# Nanobody variants against a Pucciniales proteasome β subunit

The target was proteasome subunit beta from Pucciniales.

Target sequence: MEHDLDINRLKSGELNLGTSIMAVAFEGGVVIGADSRTTSGSYIANRVTDKLTHIHDRVYCCRSGSAADTQAVADYVHLYCQMYTAQHGHAPSVHTVGTIFEQICYSNKDNLSAGIIVAGWDAQTKKGSVYNIPLGGGLFQQPWAIGGSGSTYIYGYCDSNYRAGWTKEETVGFVKNALALAMSRDGSSGGTIRMAIITEDKVERVFIPGNQLPVFWEA

Starting nanobody, numbered sequentially along the chain: QVQLVESGGGLVQAGGSLRLSCAASGRITRFDTMGWYRQAPGKQRELVAAITYRGATLYGDFVKGRFTISRGNAKNTVYLQMNSLSVEDTAVYYCAAVVSERVDEYTYYYKDKTYWGQGTQVTVSS

Computed backbone of the complex, before any changes:
């Protein structure tokens, strides 16, 4: 397939998503979440941005890096998935979506600033899956992934607190607490938390306003 | 509710050109993606070209630079310029339009819905 991704049209005047993103697999699906802040330099351009990008009916991604670059990649993958579904009568797997993202990022690595987490539920395996596509390239299936500038503050928290076999509620709580912690420390992250809970039966969106976030203080 | 009407098909000699048009009408005024598929007798439907609202394009491998997709000013019309046609391009060409619709007002998640036209015949004679 030929595609027309014009990276050069998208780089000038860029907004930075750079922020706090993560996804976590659990028995019945995945939770994917992000903060809501975008910036232009040090200026907050939007404090309620939706960084969770719909790819197909059981797959979302979240993006870090250039807002324009990551939007262009996500638009192309969404297009590919739409055409795939129309042709085959079913949506592509999470792994297939991750592969397409990784191929675009690799093909454009000299000009593309994108960190991407892909999360969704696979009908064939009956499992939630998380794939990490870091800025340096590669496609890594992981039980959880974190990204963006805020992730530097929560590696230790996630390593120490993650446990396999969590329920949906435990997973949602983990994502909420981790993102709130990152937002409390990272000047590029902030605003609200948005999550999508993706299972066999449905996709549920969760919105947590800033005044309802867990409060973290470190003495 | 939503209707896609194709036009521009017909008979053309090998090496010739055709321009297909598809206009969407009905309640939906913005489609995320519009495009063209084709199906020859006994074959599976295959992607010819698609274009997003923002202008990103995708072409089937068999196109090899011969076809160009574009959208009209209001972005509810899509065109396919087909050049250097060969007998292998003989098929029914279907317009498709895709919108992401909210499925459930309580969860706010979205699902892609594809609308199809009735098809227009393209026949390339040797």
């Amino acid at each position: 397939m030929e595609h027309d991704l014009d990276i050069n049209r998208l780089k000038s005047g860029e907004l930075n998503l750079g922020t706090s993103i993560m996804a976590v697999a659990f028995e019945g699906g995945v939770v994917i979440g992000a903060d809501s802040r975008t910036t232009s330099g040090s200026y907050i351009a939007n404090r309620v941005t939706d960084k969770l990008t719909h790819i197909h009916d059981r797959v979302y991604c979240c993006r870090s890096g250039s807002a324009a670059d990551t939007q262009a990649v996500a638009d192309y993958v969404h297009l590919y998935c739409q055409m795939y579904t129309a042709q085959h009568g079913h949506a592509p797997s999470v792994h297939t979506v991750g592969t397409i993202f990784e191929q675009i990022c690799y093909s454009n690595k000299d000009n593309l600033s994108a960190g991407i987490i892909v999360a969704g539920w696979d009908a064939q395996t009956k499992k939630g899956s998380v794939y990490n596509i870091p800025l340096g390239g590669g496609l890594f299936q992981q039980p959880w992934a974190i990204g963006g500038s805020g992730s530097t503050y929560i590696y230790g928290y996630c390593d120490s607190n993650y446990r396999a076999g969590w329920t949906k509620e435990e997973t949602v709580g983990f994502v909420k607490n981790a993102l709130a912690l990152a937002m409390s420390r990272d000047g590029s992250s902030g605003g609200t938390i948005r999550m999508a809970i993706i299972t066999e039966d449905k996709v549920e969106r969760v919105f947590i306003p800033g005044n309802q976030l867990p409060v973290f203080w470190e003495a | 509710q939503v209707q896609l009407v194709e036009s521009g098909g017909g008979l053309v000699q090998a090496g010739g050109s055709l321009r297909l048009s598809c206009a969407a009408s009905g309640r939906i005024t913005r489609f995320d993606t519009m495009g063209w598929y084709r199906q020859a007798p006994g074959k599976q439907r295959e992607l010819v070209a698609a274009i997003t609202y923002r202008g990103a394009t995708l072409y089937g491998d068999f196109v090899k630079g011969r076809f160009t997709i574009s959208r009209g000013n209001a972005k509810n019309t899509v065109y396919l310029q087909m050049n250097s046609l060969s007998v292998e391009d003989t098929a029914v060409y279907y317009c498709a339009a895709v919108v992401s619709e909210r499925v459930d007002e309580y969860t706010y998640y979205y699902k892609d819905k594809t609308y199809w036209g009735q098809g227009t015949q393209v026949t390339v004679s040797s």

All structures and changes in binding described here were predicted by computation, and none was measured.

## CDR1 and CDR3 at the target's helix and strands

The first variant carried D32N, in CDR1, where the nanobody's Asp32 only grazed the target's Gln82. It ranked lower than the starting design, which remained the current lead. The variant could not be placed reliably on the target. Asparagine keeps the size of aspartate and removes its charge, so the charge may have mattered, but such a faint contact did not explain the loss.

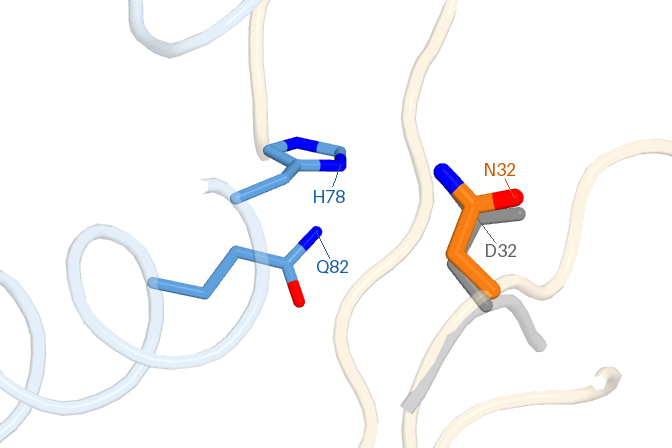
D32N beside the target's His78 and Gln82, with the old side chain in gray, the new one in orange and target residues in blue. These views use one predicted model apiece and draw its polar contacts as dashes; the text counts only contacts that most of the models share.

Y109D changed a CDR3 tyrosine that lay against Lys202 and Val203 on a target strand. This variant ranked higher and became the current lead. Asp109 kept both contacts, formed a salt bridge with the target's Arg58 and hydrogen-bonded to the backbone of Val203. With an arginine and a lysine nearby, the site probably suited a small acid better than a neutral ring.

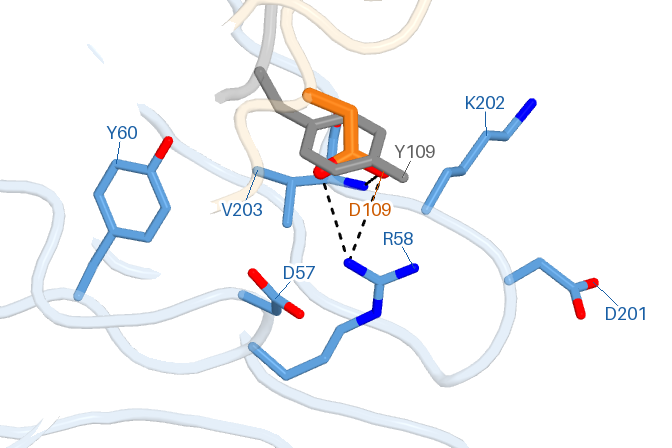
Y109D with the target's Arg58, Lys202 and Val203.

Back in CDR1, T33L replaced a threonine that touched Leu79 and Met83 on a target helix and hydrogen-bonded to its Gln82. The result ranked far lower than the current lead, and no dependable binding geometry emerged. Leucine might seem a natural partner for those nonpolar residues, but it branches one carbon farther from the backbone than threonine, and that shape may have fitted poorly.

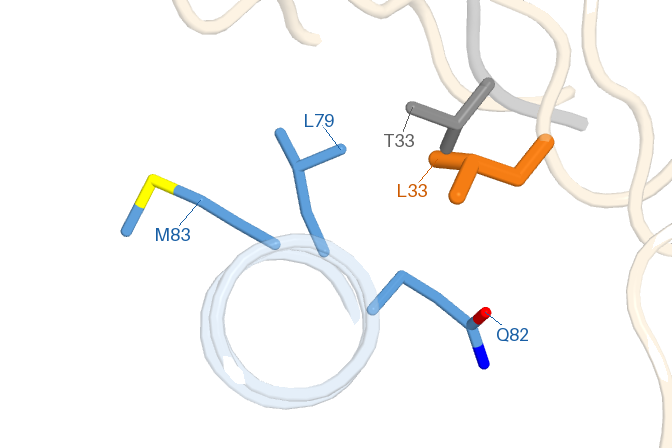
T33L next to the target's Leu79, Gln82 and Met83.

D112L altered a CDR3 aspartate that hydrogen-bonded to the target's His78 and, through its backbone, to the target's Asp57. It ranked far lower and was dropped. The modelled complex was too uncertain to read, though a bulky hydrocarbon side chain would plausibly be a poor match for these polar neighbours.

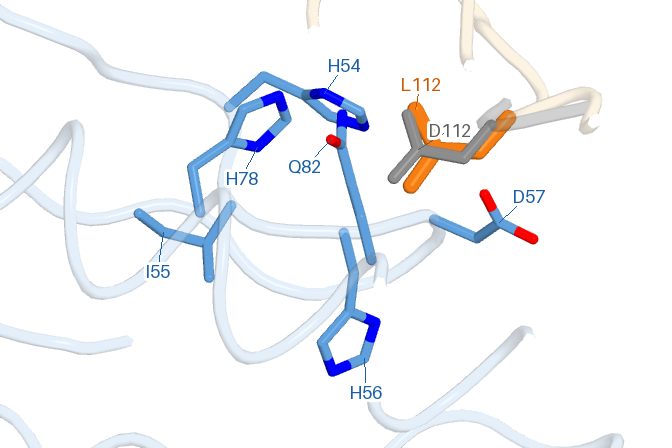
D112L among the target's His54, Asp57, His78 and Gln82.

In CDR2, A50M lengthened an alanine that rested against Met83 of the target helix. The methionine variant ranked lower, so alanine stayed. There was no trustworthy pose to inspect. Since a methyl group already reached the helix, there may have been little room for a longer side chain.

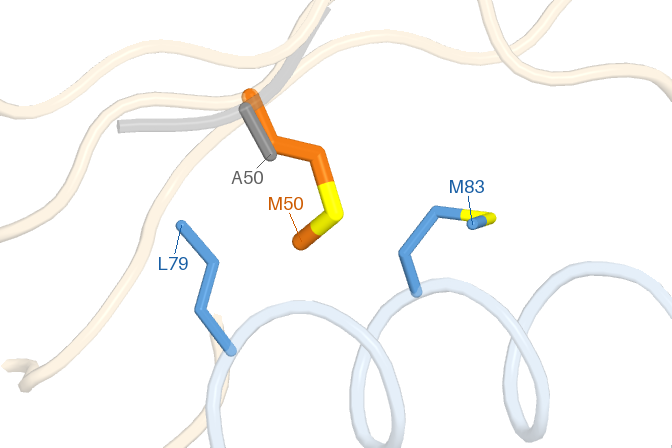
A50M facing the target's Leu79 and Met83.

## CDR3 around the target's His54, Asp57 and Lys202

D112S put a small hydroxyl side chain in place of the aspartate that bonded to the target's Asp57 and His78. The ranking was essentially unchanged, and the current lead kept Asp112. Ser112 preserved the backbone hydrogen bond to Asp57 and traded the bond to His78 for another to Asp57. In this setting, one polar contact apparently made up for the other, an exchange that leucine's side chain could not offer.

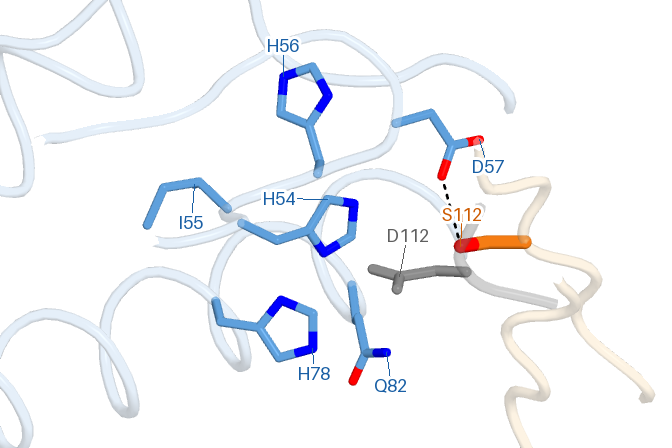
D112S with the target's Asp57, His78 and Gln82.

Next door, K111D reversed the charge of a lysine that leaned on the target's Asp57 while sitting near the like charge of the target's Arg58. This variant ranked far lower and was set aside, with no convincing placement on the target. An acid might have relieved repulsion from Arg58, but it would also have put negative charge beside Asp57 and removed lysine's long reach. Those costs probably dominated.

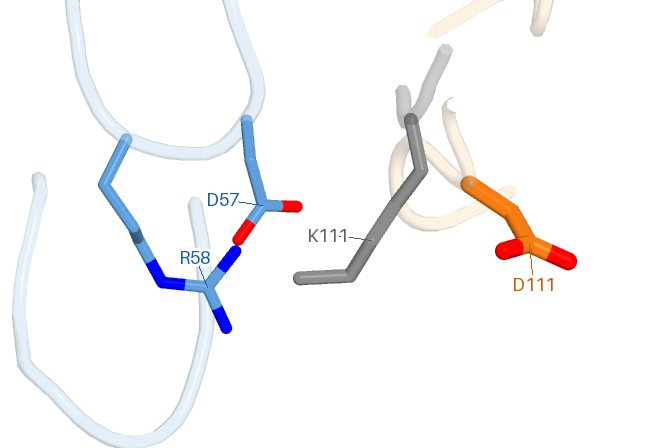
K111D beside the target's Asp57 and Arg58.

S100Q extended a CDR3 serine that made only glancing contact with the target's His54, His78 and Gln82. It ranked about level with the current lead and was not carried forward. Gln100 reached His54, lying against it and forming a hydrogen bond. The cost of ordering a flexible polar side chain and stripping away its water may have cancelled that gain.

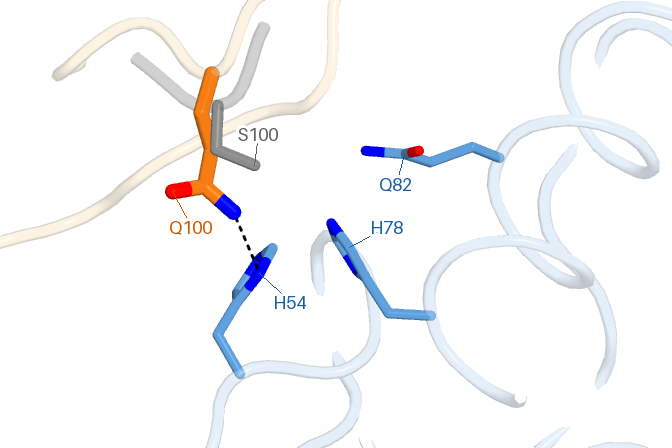
S100Q near the target's His54, His78 and Gln82.

T107Y introduced a ring where the nanobody's threonine had just brushed the target's Lys202 and Val203. The ranking hardly moved, and Thr107 was retained. Tyr107 settled against the target's Lys202 and Glu204. These long, charged side chains probably offered the ring little shelter from solvent, so the added contact counted for little.

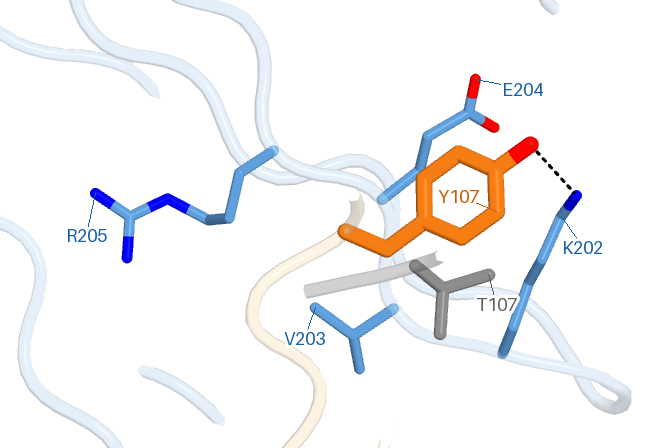
T107Y along the target strand from Lys202 to Arg205.

Y110I exchanged a CDR3 tyrosine that skimmed the target's His54, Asp57 and Tyr60. The variant ranked higher, making Y109D+Y110I the current lead. Ile110 sat against His54, and contacts shifted along the loop. The nanobody's Thr107 now met the target's Lys202, while its Tyr108 gained contact and a backbone-to-backbone hydrogen bond with the target's Val203. In exchange, Asp109 lost its packing against Val203, and Asp112 its backbone bond to Asp57. The more compact side chain may have let CDR3 seat better along the strand, so the benefit need not have come from His54 alone.

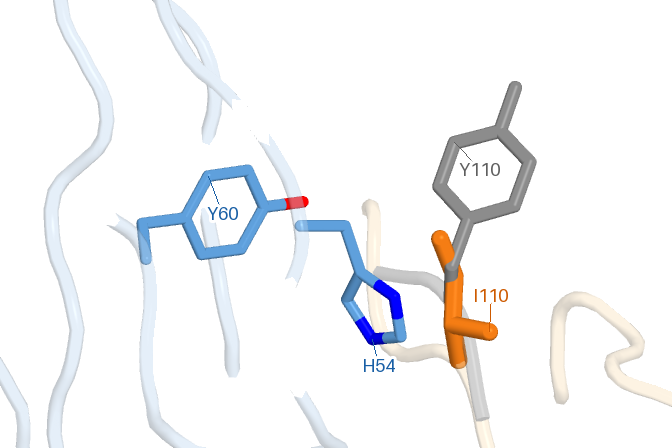
Y110I with the target's His54 and Tyr60.

## CDR2 and CDR1 along the helix face

A56I enlarged a CDR2 alanine that scarcely reached the target's Leu79. It ranked higher and joined the two CDR3 mutations in the current lead. Ile56 lay against the target's Tyr76. The larger nonpolar side chain probably covered helix surface that alanine had left open. Unlike Ala50, which was already in contact with the helix, Ala56 seemed to have had space to grow into.

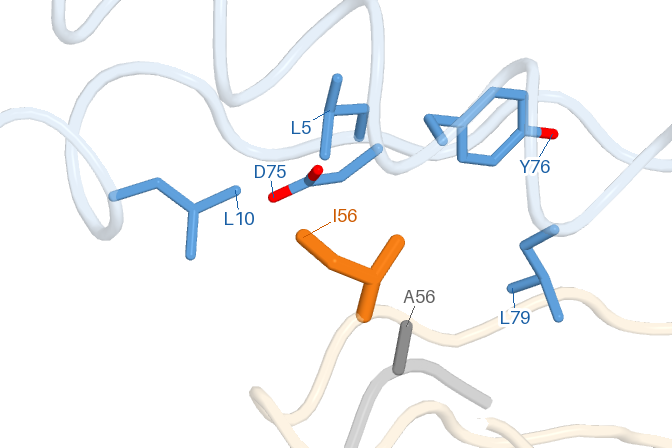
A56I near the target's Leu5, Asp75, Tyr76 and Leu79.

T33I changed the CDR1 threonine that still contacted the target's Leu79 and Met83 and hydrogen-bonded to Gln82. This variant ranked higher and took over as the current lead. Ile33 fitted against His78, Leu79 and Gln82 of the helix, without the hydrogen bond. Elsewhere, the nanobody's Ala50 gained contact with the target's Leu79, and its Thr52 with Asp75. Framework Tyr37 picked up the target's Ala86 but lost its contacts with Met83 and Gln87, including a hydrogen bond to the Met83 backbone.

The bond from position 33 to Gln82 therefore looked dispensable. Isoleucine, like threonine and unlike leucine, branches at the β carbon, and it may have preserved the local fit while adding nonpolar surface. Leucine had been tried in an earlier lead, however, so the comparison was not exact.

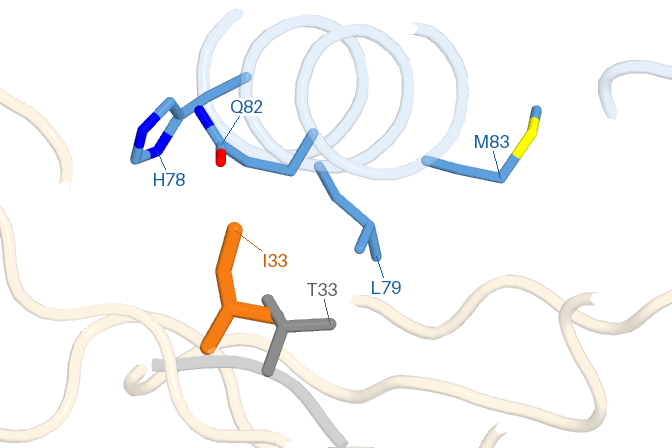
T33I against the target's His78, Leu79, Gln82 and Met83.

## CDR3 beside the target's His78 and Arg58

D112S was then made in this updated lead. Here Asp112 touched and hydrogen-bonded to the target's His78 and Gln82, and its backbone again bonded to the target's Asp57, despite their like charges. The variant ranked far lower, and aspartate was kept. No reliable complex was obtained. The same mutation had been neutral earlier, but Asp112 had since become more closely engaged with the helix, and serine was probably too short to take over that role. Tolerance in one background did not carry over to another.

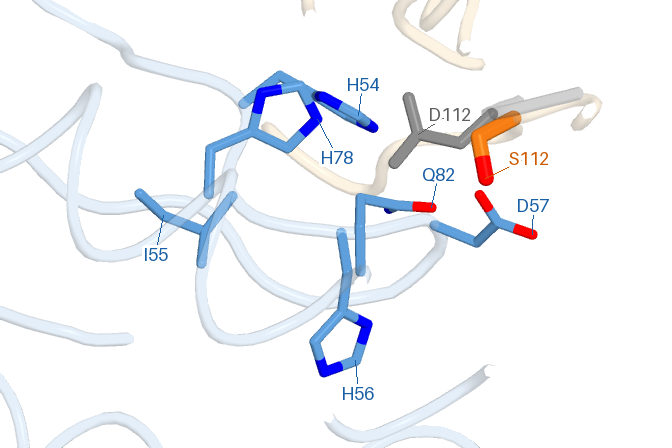
D112S laid onto the earlier design's pose, with the target's Asp57, His78 and Gln82.

D109I replaced the aspartate that paired with the target's Arg58, lay against Lys202 and Val203, and hydrogen-bonded to the Val203 backbone. Isoleucine ranked far lower, leaving the current lead in place, and the variant's position on the target was uncertain. Its side chain could supply neither a salt bridge nor a hydrogen bond. Since tyrosine had also ranked below aspartate, this site appeared to depend on charge and polar contact more than on bulk.

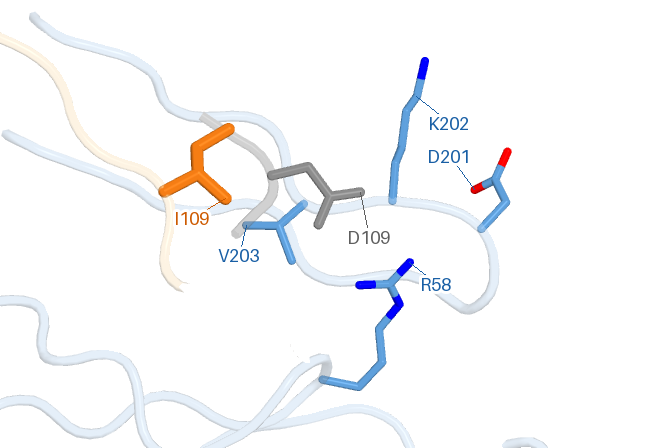
D109I laid onto the earlier design's pose, with the target's Arg58, Lys202 and Val203.

## The whole interface

The best design carried T33I+A56I+Y109D+Y110I. It ranked far higher than the start, and its interface was predicted with confidence.

Final sequence: QVQLVESGGGLVQAGGSLRLSCAASGRITRFDIMGWYRQAPGKQRELVAAITYRGITLYGDFVKGRFTISRGNAKNTVYLQMNSLSVEDTAVYYCAAVVSERVDEYTYDIKDKTYWGQGTQVTVSS

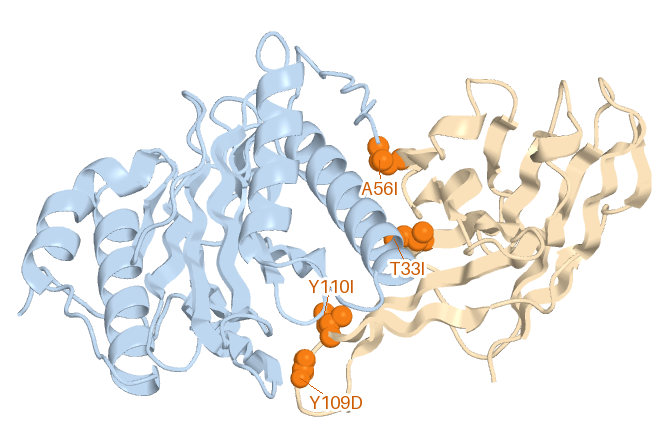
The final complex, with the target in pale blue, the nanobody in pale orange and the side chains that differ from the start as orange spheres.

Along the target helix, the predictions favored nonpolar side chains of the right size and shape: a β-branched isoleucine at nanobody position 33 against Leu79, another isoleucine at 56 against Tyr76, and a small alanine at 50. The nanobody's Leu58 also covered this face, and its Arg54 formed a salt bridge with the target's Asp75, though neither was varied.

In CDR3, the predictions favored aspartate at 109 for the target's Arg58 and Val203 backbone, isoleucine at 110 against His54, lysine at 111 beside Asp57, and aspartate at 112 for His78 and Gln82. The larger side chains tried at 100 and 107 brought no predicted benefit. The changes to avoid, by the same predictions, were asparagine at 32, leucine at 33, methionine at 50, an acid at 111, hydrophobic replacements at 109 or 112, and serine at 112 once that position was closely engaged with the helix.